A leucine on a strand of the target, the phage protein Gp138 N-terminal domain-containing protein from Chitiniphilus eburneus, offers a greasy handhold to a nanobody. In the starting design, both the binder's framework and its CDR3 loop gather around it.

Target sequence: MIGYDNRLIDAMLSGVLAALDGASNPAKVAIYPAPRPADGVPNAAPLVTVPLARPAGTVATGKLTLAPSADGLVLVEGDPAWCRICDGNDRLLLVADVAPQSAPGNAEIILNAERLYAGGAVRIVSGEIAPHG

Starting nanobody: QVQLQESGGGLVQAGGSLRLSCAGSGRTLSDSDVAWFRQAPGKEREFVSSIKLSPGNAVYRDSVKGRFTIARDNAANAVYLQMNSLKPEDTAVYYCAAVSFSERRIYWGQGTQVTVSS

Here is the predicted structure of the unmutated complex.
Amino acid sequence: MIGYDNRLIDAMLSGVLAALDGASNPAKVAIYPAPRPADGVPNAAPLVTVPLARPAGTVATGKLTLAPSADGLVLVEGDPAWCRICDGNDRLLLVADVAPQSAPGNAEIILNAERLYAGGAVRIVSGEIAPHG
Amino acid sequence: QVQLQESGGGLVQAGGSLRLSCAGSGRTLSDSDVAWFRQAPGKEREFVSSIKLSPGNAVYRDSVKGRFTIARDNAANAVYLQMNSLKPEDTAVYYCAAVSFSERRIYWGQGTQVTVSS
Repeated sequence: MIGYDNRLIDAMLSGVLAALDGASNPAKVAIYPAPRPADGVPNAAPLVTVPLARPAGTVATGKLTLAPSADGLVLVEGDPAWCRICDGNDRLLLVADVAPQSAPGNAEIILNAERLYAGGAVRIVSGEIAPHG
Repeated sequence: QVQLQESGGGLVQAGGSLRLSCAGSGRTLSDSDVAWFRQAPGKEREFVSSIKLSPGNAVYRDSVKGRFTIARDNAANAVYLQMNSLKPEDTAVYYCAAVSFSERRIYWGQGTQVTVSS
């Protein structure tokens, strides 16, 4: 088992952040219902896509803290479970778990709602990414 | 102040076609994901179709797939929903919504009525 110092982890996460900010449009989080496919390839459209700010987040102490810029417009009713974190050209960088604030578990992305309804709005309350579990 | 304006709704016989437009008045749609929703009286609002900034990223509700086509025209600052082979169950008020990434806001239109008679 390789252990990484936080300075190295921060350098790696700074690369992720730079990639998220690399397109002309802001990065985004596309959110999907269960199940999370093993290959991270969705079989349907996302329930909602939430835009991130520029910069898309901040890196410190071994974690990348995402900065949502606005609520997401919910397209499809459903219960969120996982997400794809993409740059502004929809190029995938990360796959992560999603949970509501009422039952966050170990999910990286926490929402202000349990069930999403078409035409509604949802907010990412927190999004924290670390390379180790 | 009008931000999004739907047009092209109306009364049509079953099997007919309509083209809805979602036009940005005083704002650009080229920075936005755009979606169409519909709501019939006494029913929940439902997703119809969406188009993302990236080419080829159109999505459709299963019940309209193959009959409806969404398209973006940046020169006209508009998104269109071509609705073919219309059925009475397509009767609803149709709304467009835009998620502007540059303005970081969601904009809604006022809606346009589509009525399909037999």

That residue is target Leu73, and binder Phe37, Val99, Ile106 and Trp108 rest against it. Numbering runs sequentially along each chain, without an antibody scheme. Each mutant is compared with the template, the best design so far. All structures and binding effects here are computed, not measured, and may be mistaken.

## Mutant 1: Phe101Gly

Problem: Would you keep the Phe101Gly mutant or drop it?

Solution: Drop it; predicted binding suffers. In CDR3, Phe101 lies against target Pro26, Lys28 and Pro51. Glycine removes the ring and probably loosens the loop, and the mutant has no reliable placement on the target.

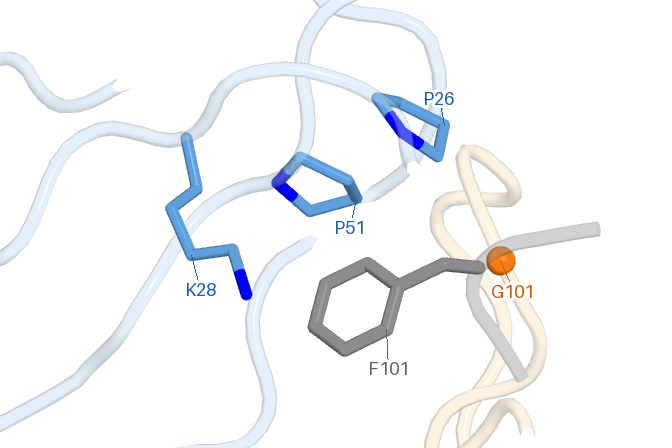
Phe101Gly overlaid on the template's pose, with the old side chain gray, the replacement orange, and target Pro26, Lys28 and Pro51 blue. Each close-up shows one of several predicted models, with close polar atoms joined by dashes; the text follows the consensus of the predictions, so the two can differ.

## Mutant 2: Ala97Val

Problem: In which direction does Ala97Val shift affinity?

Solution: Downward; predicted affinity drops. Ala97, at the base of CDR3, only grazes target Leu73. Branched valine may crowd this spot, though its contacts are uncertain.

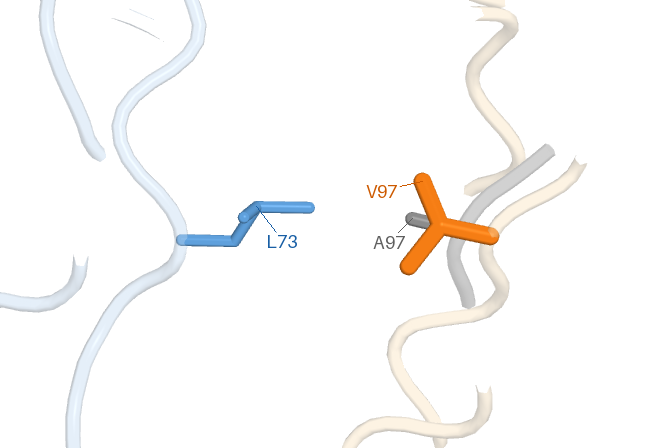
Ala97Val beside target Leu73.

## Mutant 3: Ile106Met

Problem: Would Ile106Met hurt the binder's grip?

Solution: Yes, it is expected to weaken binding. CDR3's Ile106 leans on target Leu73. Methionine is also hydrophobic but more flexible, which may explain why no clear binding arrangement emerges.

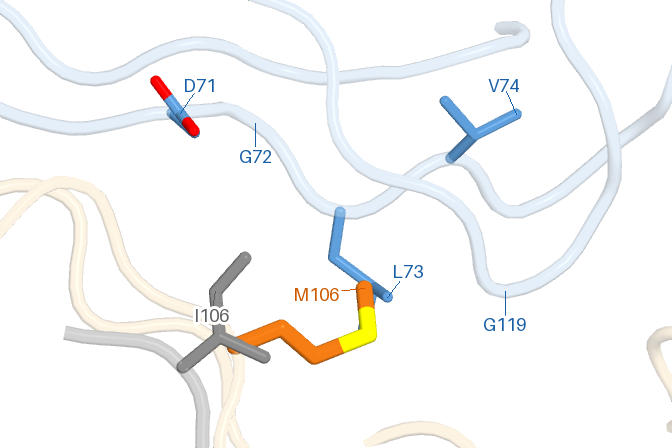
Ile106Met overlaid on the template's pose, near target Asp71, Gly72 and Leu73.

## Mutant 4: Ile106Leu

Problem: Is Ile106Leu worth pursuing?

Solution: No, it is predicted to bind worse. Leucine keeps isoleucine's size and moves its branch, so shape seems to matter beside target Leu73. Where the leucine settles is unclear.

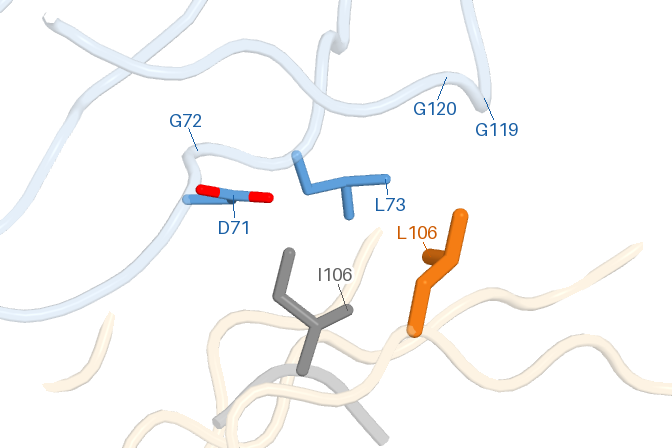
Ile106Leu near target Gly72, Leu73 and Gly119.

## Mutant 5: Val99Trp

Problem: How is binding affected by Val99Trp?

Solution: Negatively, in the prediction. CDR3's compact Val99 sits against target Leu73. Tryptophan may be too bulky for that space, and the mutant cannot be positioned with confidence.

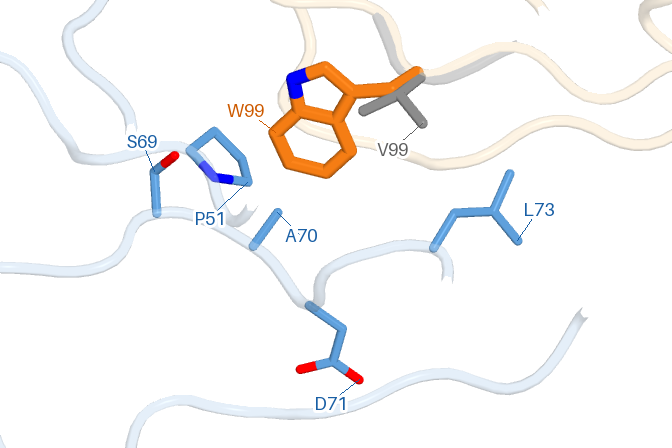
Val99Trp overlaid on the template's pose, near target Pro51, Ala70 and Leu73.

## Mutant 6: Lys52Met, Arg104Met, Ile106His

Problem: Do Lys52Met, Arg104Met and Ile106His together enhance binding?

Solution: No, they reduce computed binding. Lys52 in CDR2 brushes target Thr49 and Asp90, while Arg104 in CDR3 skims the target around Ala53 and Ala70. Both lose their positive charge, and target Leu73 gets a more polar partner. The resulting complex is uncertain, and no single replacement can be blamed.

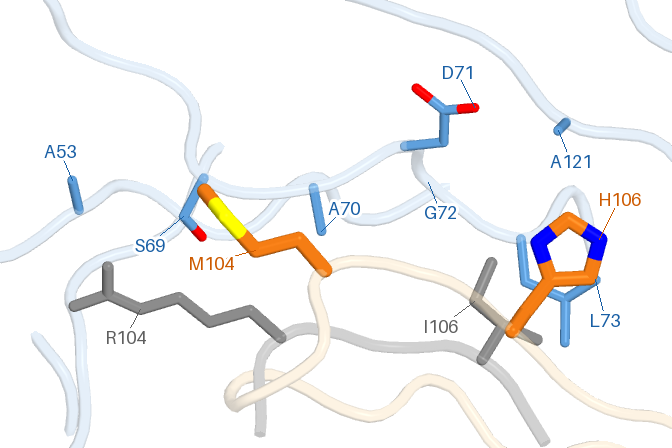
Arg104Met and Ile106His near target Ala53, Ala70 and Leu73.

## Mutant 7: Asn57Lys, Ala97Phe, Ile106Val

Problem: Would you keep or drop the combination of Asn57Lys, Ala97Phe and Ile106Val?

Solution: Drop it; predicted binding suffers badly. CDR2's Asn57 just reaches target Asp90, which might attract a lysine. Crowding at binder position 97 or lost packing at 106 could outweigh that, but there is no dependable structure to tell us.

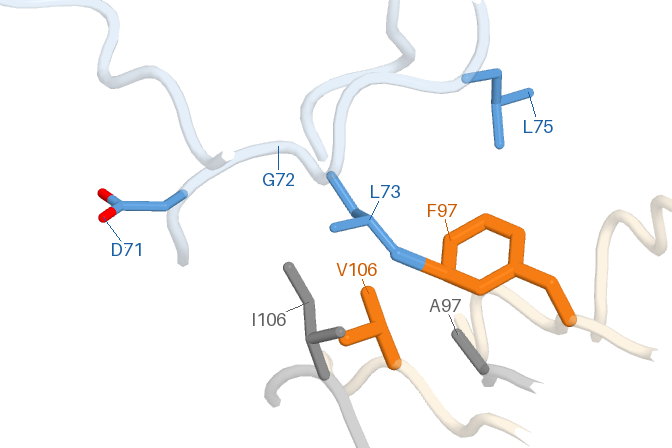
Ile106Val and Ala97Phe near target Leu73 and Leu75.

## Mutant 8: Ile106Val

Problem: Which way does Ile106Val alone move affinity?

Solution: Downward, by prediction. Valine offers target Leu73 one carbon less, and its placement is unresolved. The milder loss suggests that the previous mutant's other replacements add damage of their own.

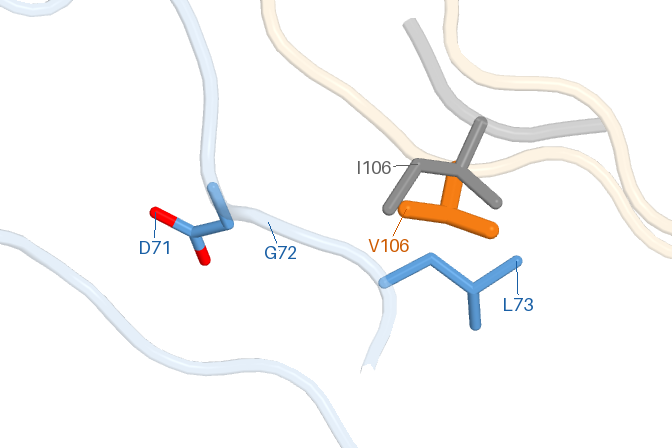
Ile106Val beside target Asp71, Gly72 and Leu73.

## Mutant 9: Lys52His, Phe101Asn, Ile106Asn

Problem: Would Lys52His, Phe101Asn and Ile106Asn hurt the grip?

Solution: Yes, modelled binding weakens. Besides the change at the lightly engaged Lys52, small amides replace the hydrophobic partners of target Pro51 and Leu73. Lost nonpolar packing is a plausible cause, although the new contacts are unknown.

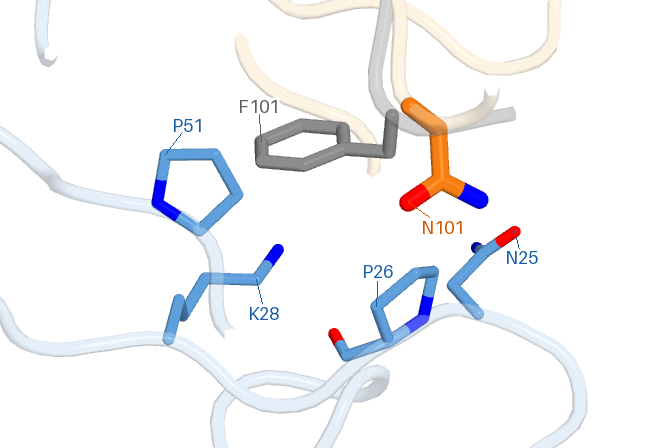
Phe101Asn overlaid on the template's pose, near target Pro26, Lys28 and Pro51.

## Mutant 10: Ile106Thr

Problem: Is Ile106Thr worth pursuing for binding?

Solution: No, it is expected to bind worse. Threonine is branched like isoleucine but shorter, and its hydroxyl probably suits target Leu73 poorly. No convincing fit emerges.

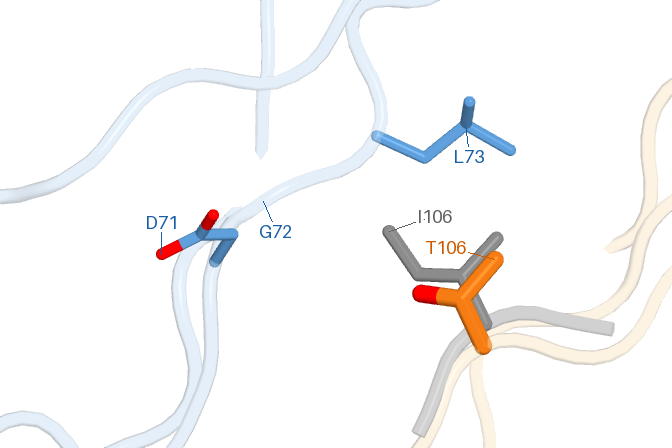
Ile106Thr beside target Asp71, Gly72 and Leu73.

## Mutant 11: Phe101His

Problem: How is binding affected by Phe101His?

Solution: Hardly at all, as predicted, and the template keeps Phe101. Histidine preserves a flat ring but holds no consistent contact with target Pro26, Lys28 or Pro51. The contacts do not explain this tolerance.

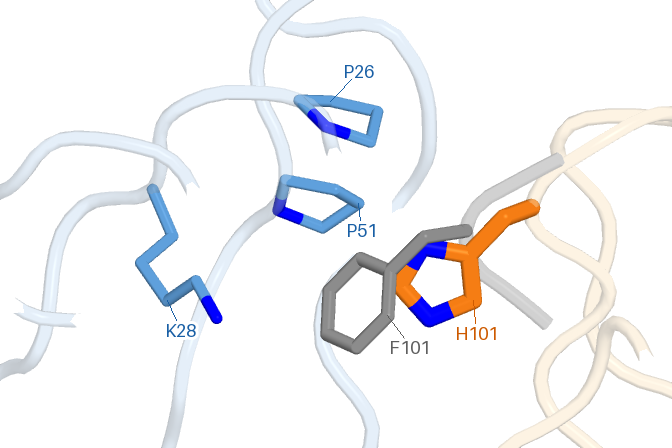
Phe101His near target Pro26, Lys28 and Pro51.

## Mutant 12: Ile106Phe

Problem: Does Ile106Phe enhance binding?

Solution: Yes, predicted binding improves greatly, and this becomes the template. Where isoleucine meets only target Leu73, phenylalanine also covers Asp71, Gly72 and Ala121. Glycine and alanine leave the backbone accessible, which likely suits a broad, flat ring.

The rest of CDR3 gains too. Binder Phe101 now reaches target Thr49, and binder Arg104 settles against target Pro26 and Pro51.

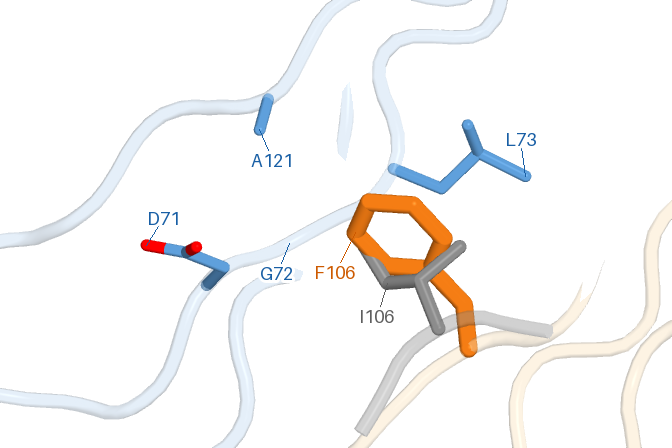
Ile106Phe with target Asp71, Gly72, Leu73 and Ala121.

## Mutant 13: Ala97Asn, Val99Ile, Phe106Val

Problem: Would you keep a mutant carrying Ala97Asn, Val99Ile and Phe106Val?

Solution: Drop it; computed binding falls sharply. All three positions border target Leu73, and the binder's placement becomes doubtful. Losing the ring is a natural suspect, but the added polarity at 97 and bulk at 99 may contribute.

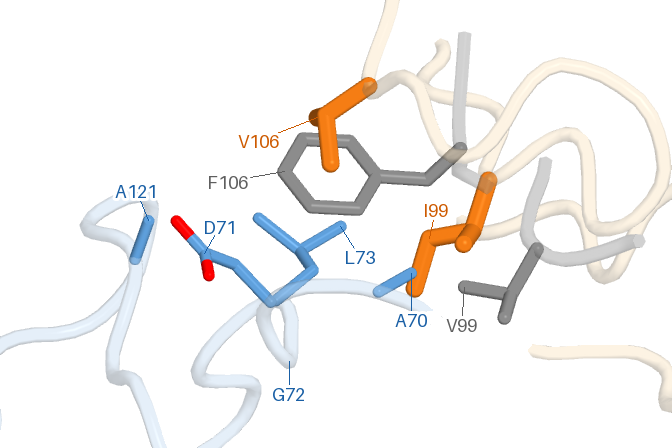
Phe106Val and Val99Ile near target Gly72, Leu73 and Ala121.

## Mutant 14: Phe101Gln

Problem: In which direction does Phe101Gln shift affinity?

Solution: Steeply downward, in the prediction. The template's ring rests on target Lys28, Thr49 and Pro51. Flexible, polar glutamine probably cannot cover their hydrocarbon surfaces as well, though its own contacts remain undetermined.

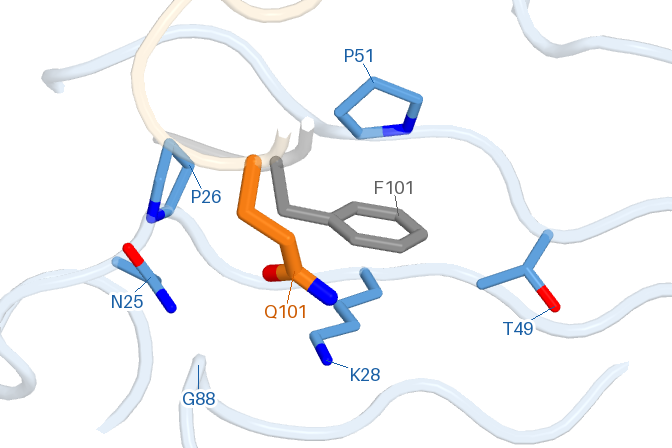
Phe101Gln overlaid on the template's pose, near target Lys28, Thr49 and Pro51.

## Mutant 15: Arg104Lys

Problem: Would Arg104Lys hurt the binder's grip?

Solution: Yes, it is predicted to weaken binding greatly. Arginine lies across target Pro26, Pro51 and Ala53, whereas lysine trades those for Ser69. Both are positive, so arginine's reach and flat guanidinium group appear to matter more than charge alone.

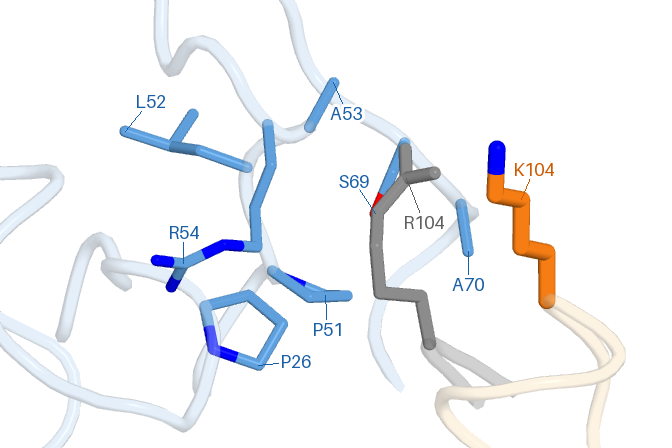
Arg104Lys with target Pro26, Pro51, Ala53 and Ser69.

## Mutant 16: Phe106Tyr

Problem: Is Phe106Tyr worth pursuing?

Solution: No, its modelled binding is far worse. Tyrosine retains target Asp71, Leu73 and Ala121 but loses Gly72. The extra hydroxyl may shift the ring or be costly to bury, since the contact change alone seems small for such a loss.

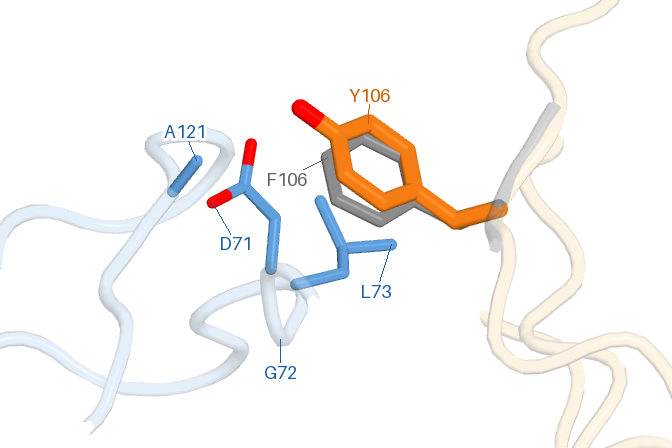
Phe106Tyr with target Asp71, Gly72, Leu73 and Ala121.

## Mutant 17: Ser50Leu

Problem: How is binding affected by Ser50Leu?

Solution: Positively, by prediction, so Leu50 joins Phe106 in the template. Either side chain at this CDR2 position only grazes target Leu75, and binder Val59 loses its contact with target Ala45. The contacts leave the gain unexplained.

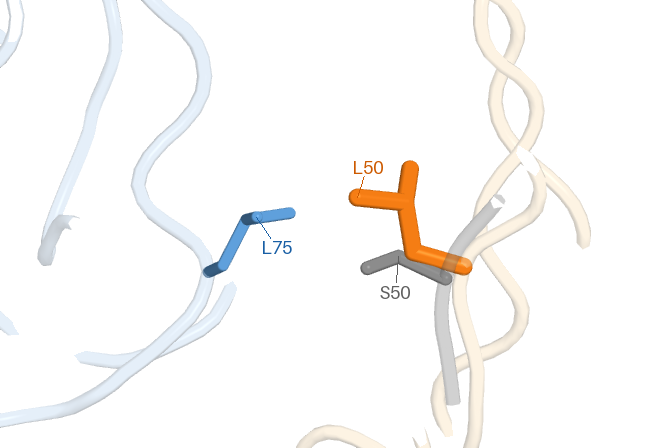
Ser50Leu beside target Leu75.

## Mutant 18: Leu50Ser, Pro55Ala, Val99Gln

Problem: Do Leu50Ser, Pro55Ala and Val99Gln together enhance binding?

Solution: Yes, predicted binding improves, and all three are adopted. Gln99 keeps valine's contact with target Leu73, adds Gly72, and hydrogen-bonds to the backbone of target Thr49 and Leu73. Its slender stem can pack while its amide reaches polar atoms.

In CDR2, position 50 returns to serine, still skimming target Leu75, and Val59 regains target Ala45. Position 55 makes no lasting contact before or after. Gln99 offers a plausible explanation, but it is never tested alone, so the credit belongs to the set.

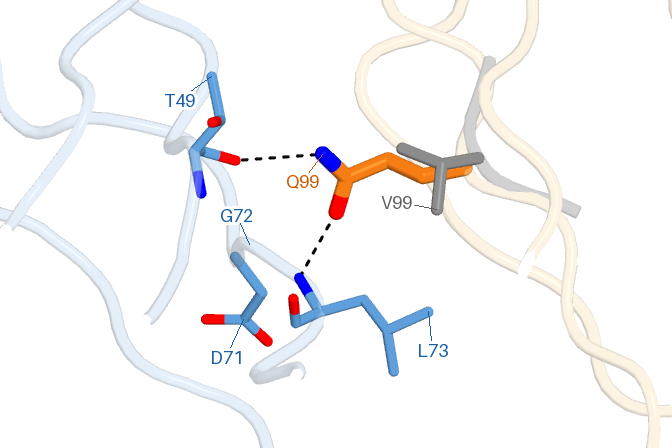
Val99Gln with target Thr49, Gly72 and Leu73.

## What the target wants

The best design overall carries Pro55Ala, Val99Gln and Ile106Phe, and is predicted to bind far better than the starting nanobody.

Final nanobody: QVQLQESGGGLVQAGGSLRLSCAGSGRTLSDSDVAWFRQAPGKEREFVSSIKLSAGNAVYRDSVKGRFTIARDNAANAVYLQMNSLKPEDTAVYYCAAQSFSERRFYWGQGTQVTVSS

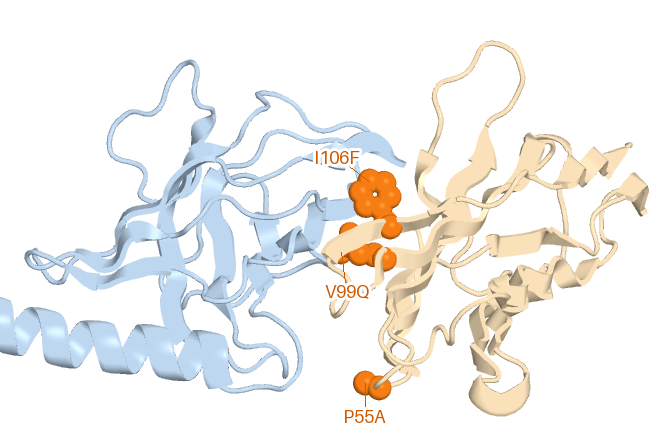
The final complex, with the target pale blue, the binder pale orange, and the Pro55Ala, Val99Gln and Ile106Phe side chains as orange spheres.

The predictions favor a hydrophobic collar around target Leu73 and Leu75. Framework Phe37, Phe47 and Trp108 supply much of it, while binder Arg45 hydrogen-bonds to the backbone of target Ala118 and Gly119, though no mutant tests these positions.

In CDR3, the clearest preference is phenylalanine at 106, spread over target Asp71 to Leu73. Phe101 and Arg104 provide flat groups for the target patch around Pro51, with histidine tolerated at 101 in the starting design. Glutamine at 99 looks useful for reaching the target backbone, on less direct evidence.

The predictions argue against aliphatic or polar residues at 106, even tyrosine, and against glycine or glutamine at 101, lysine at 104, tryptophan at 99 and added bulk at 97.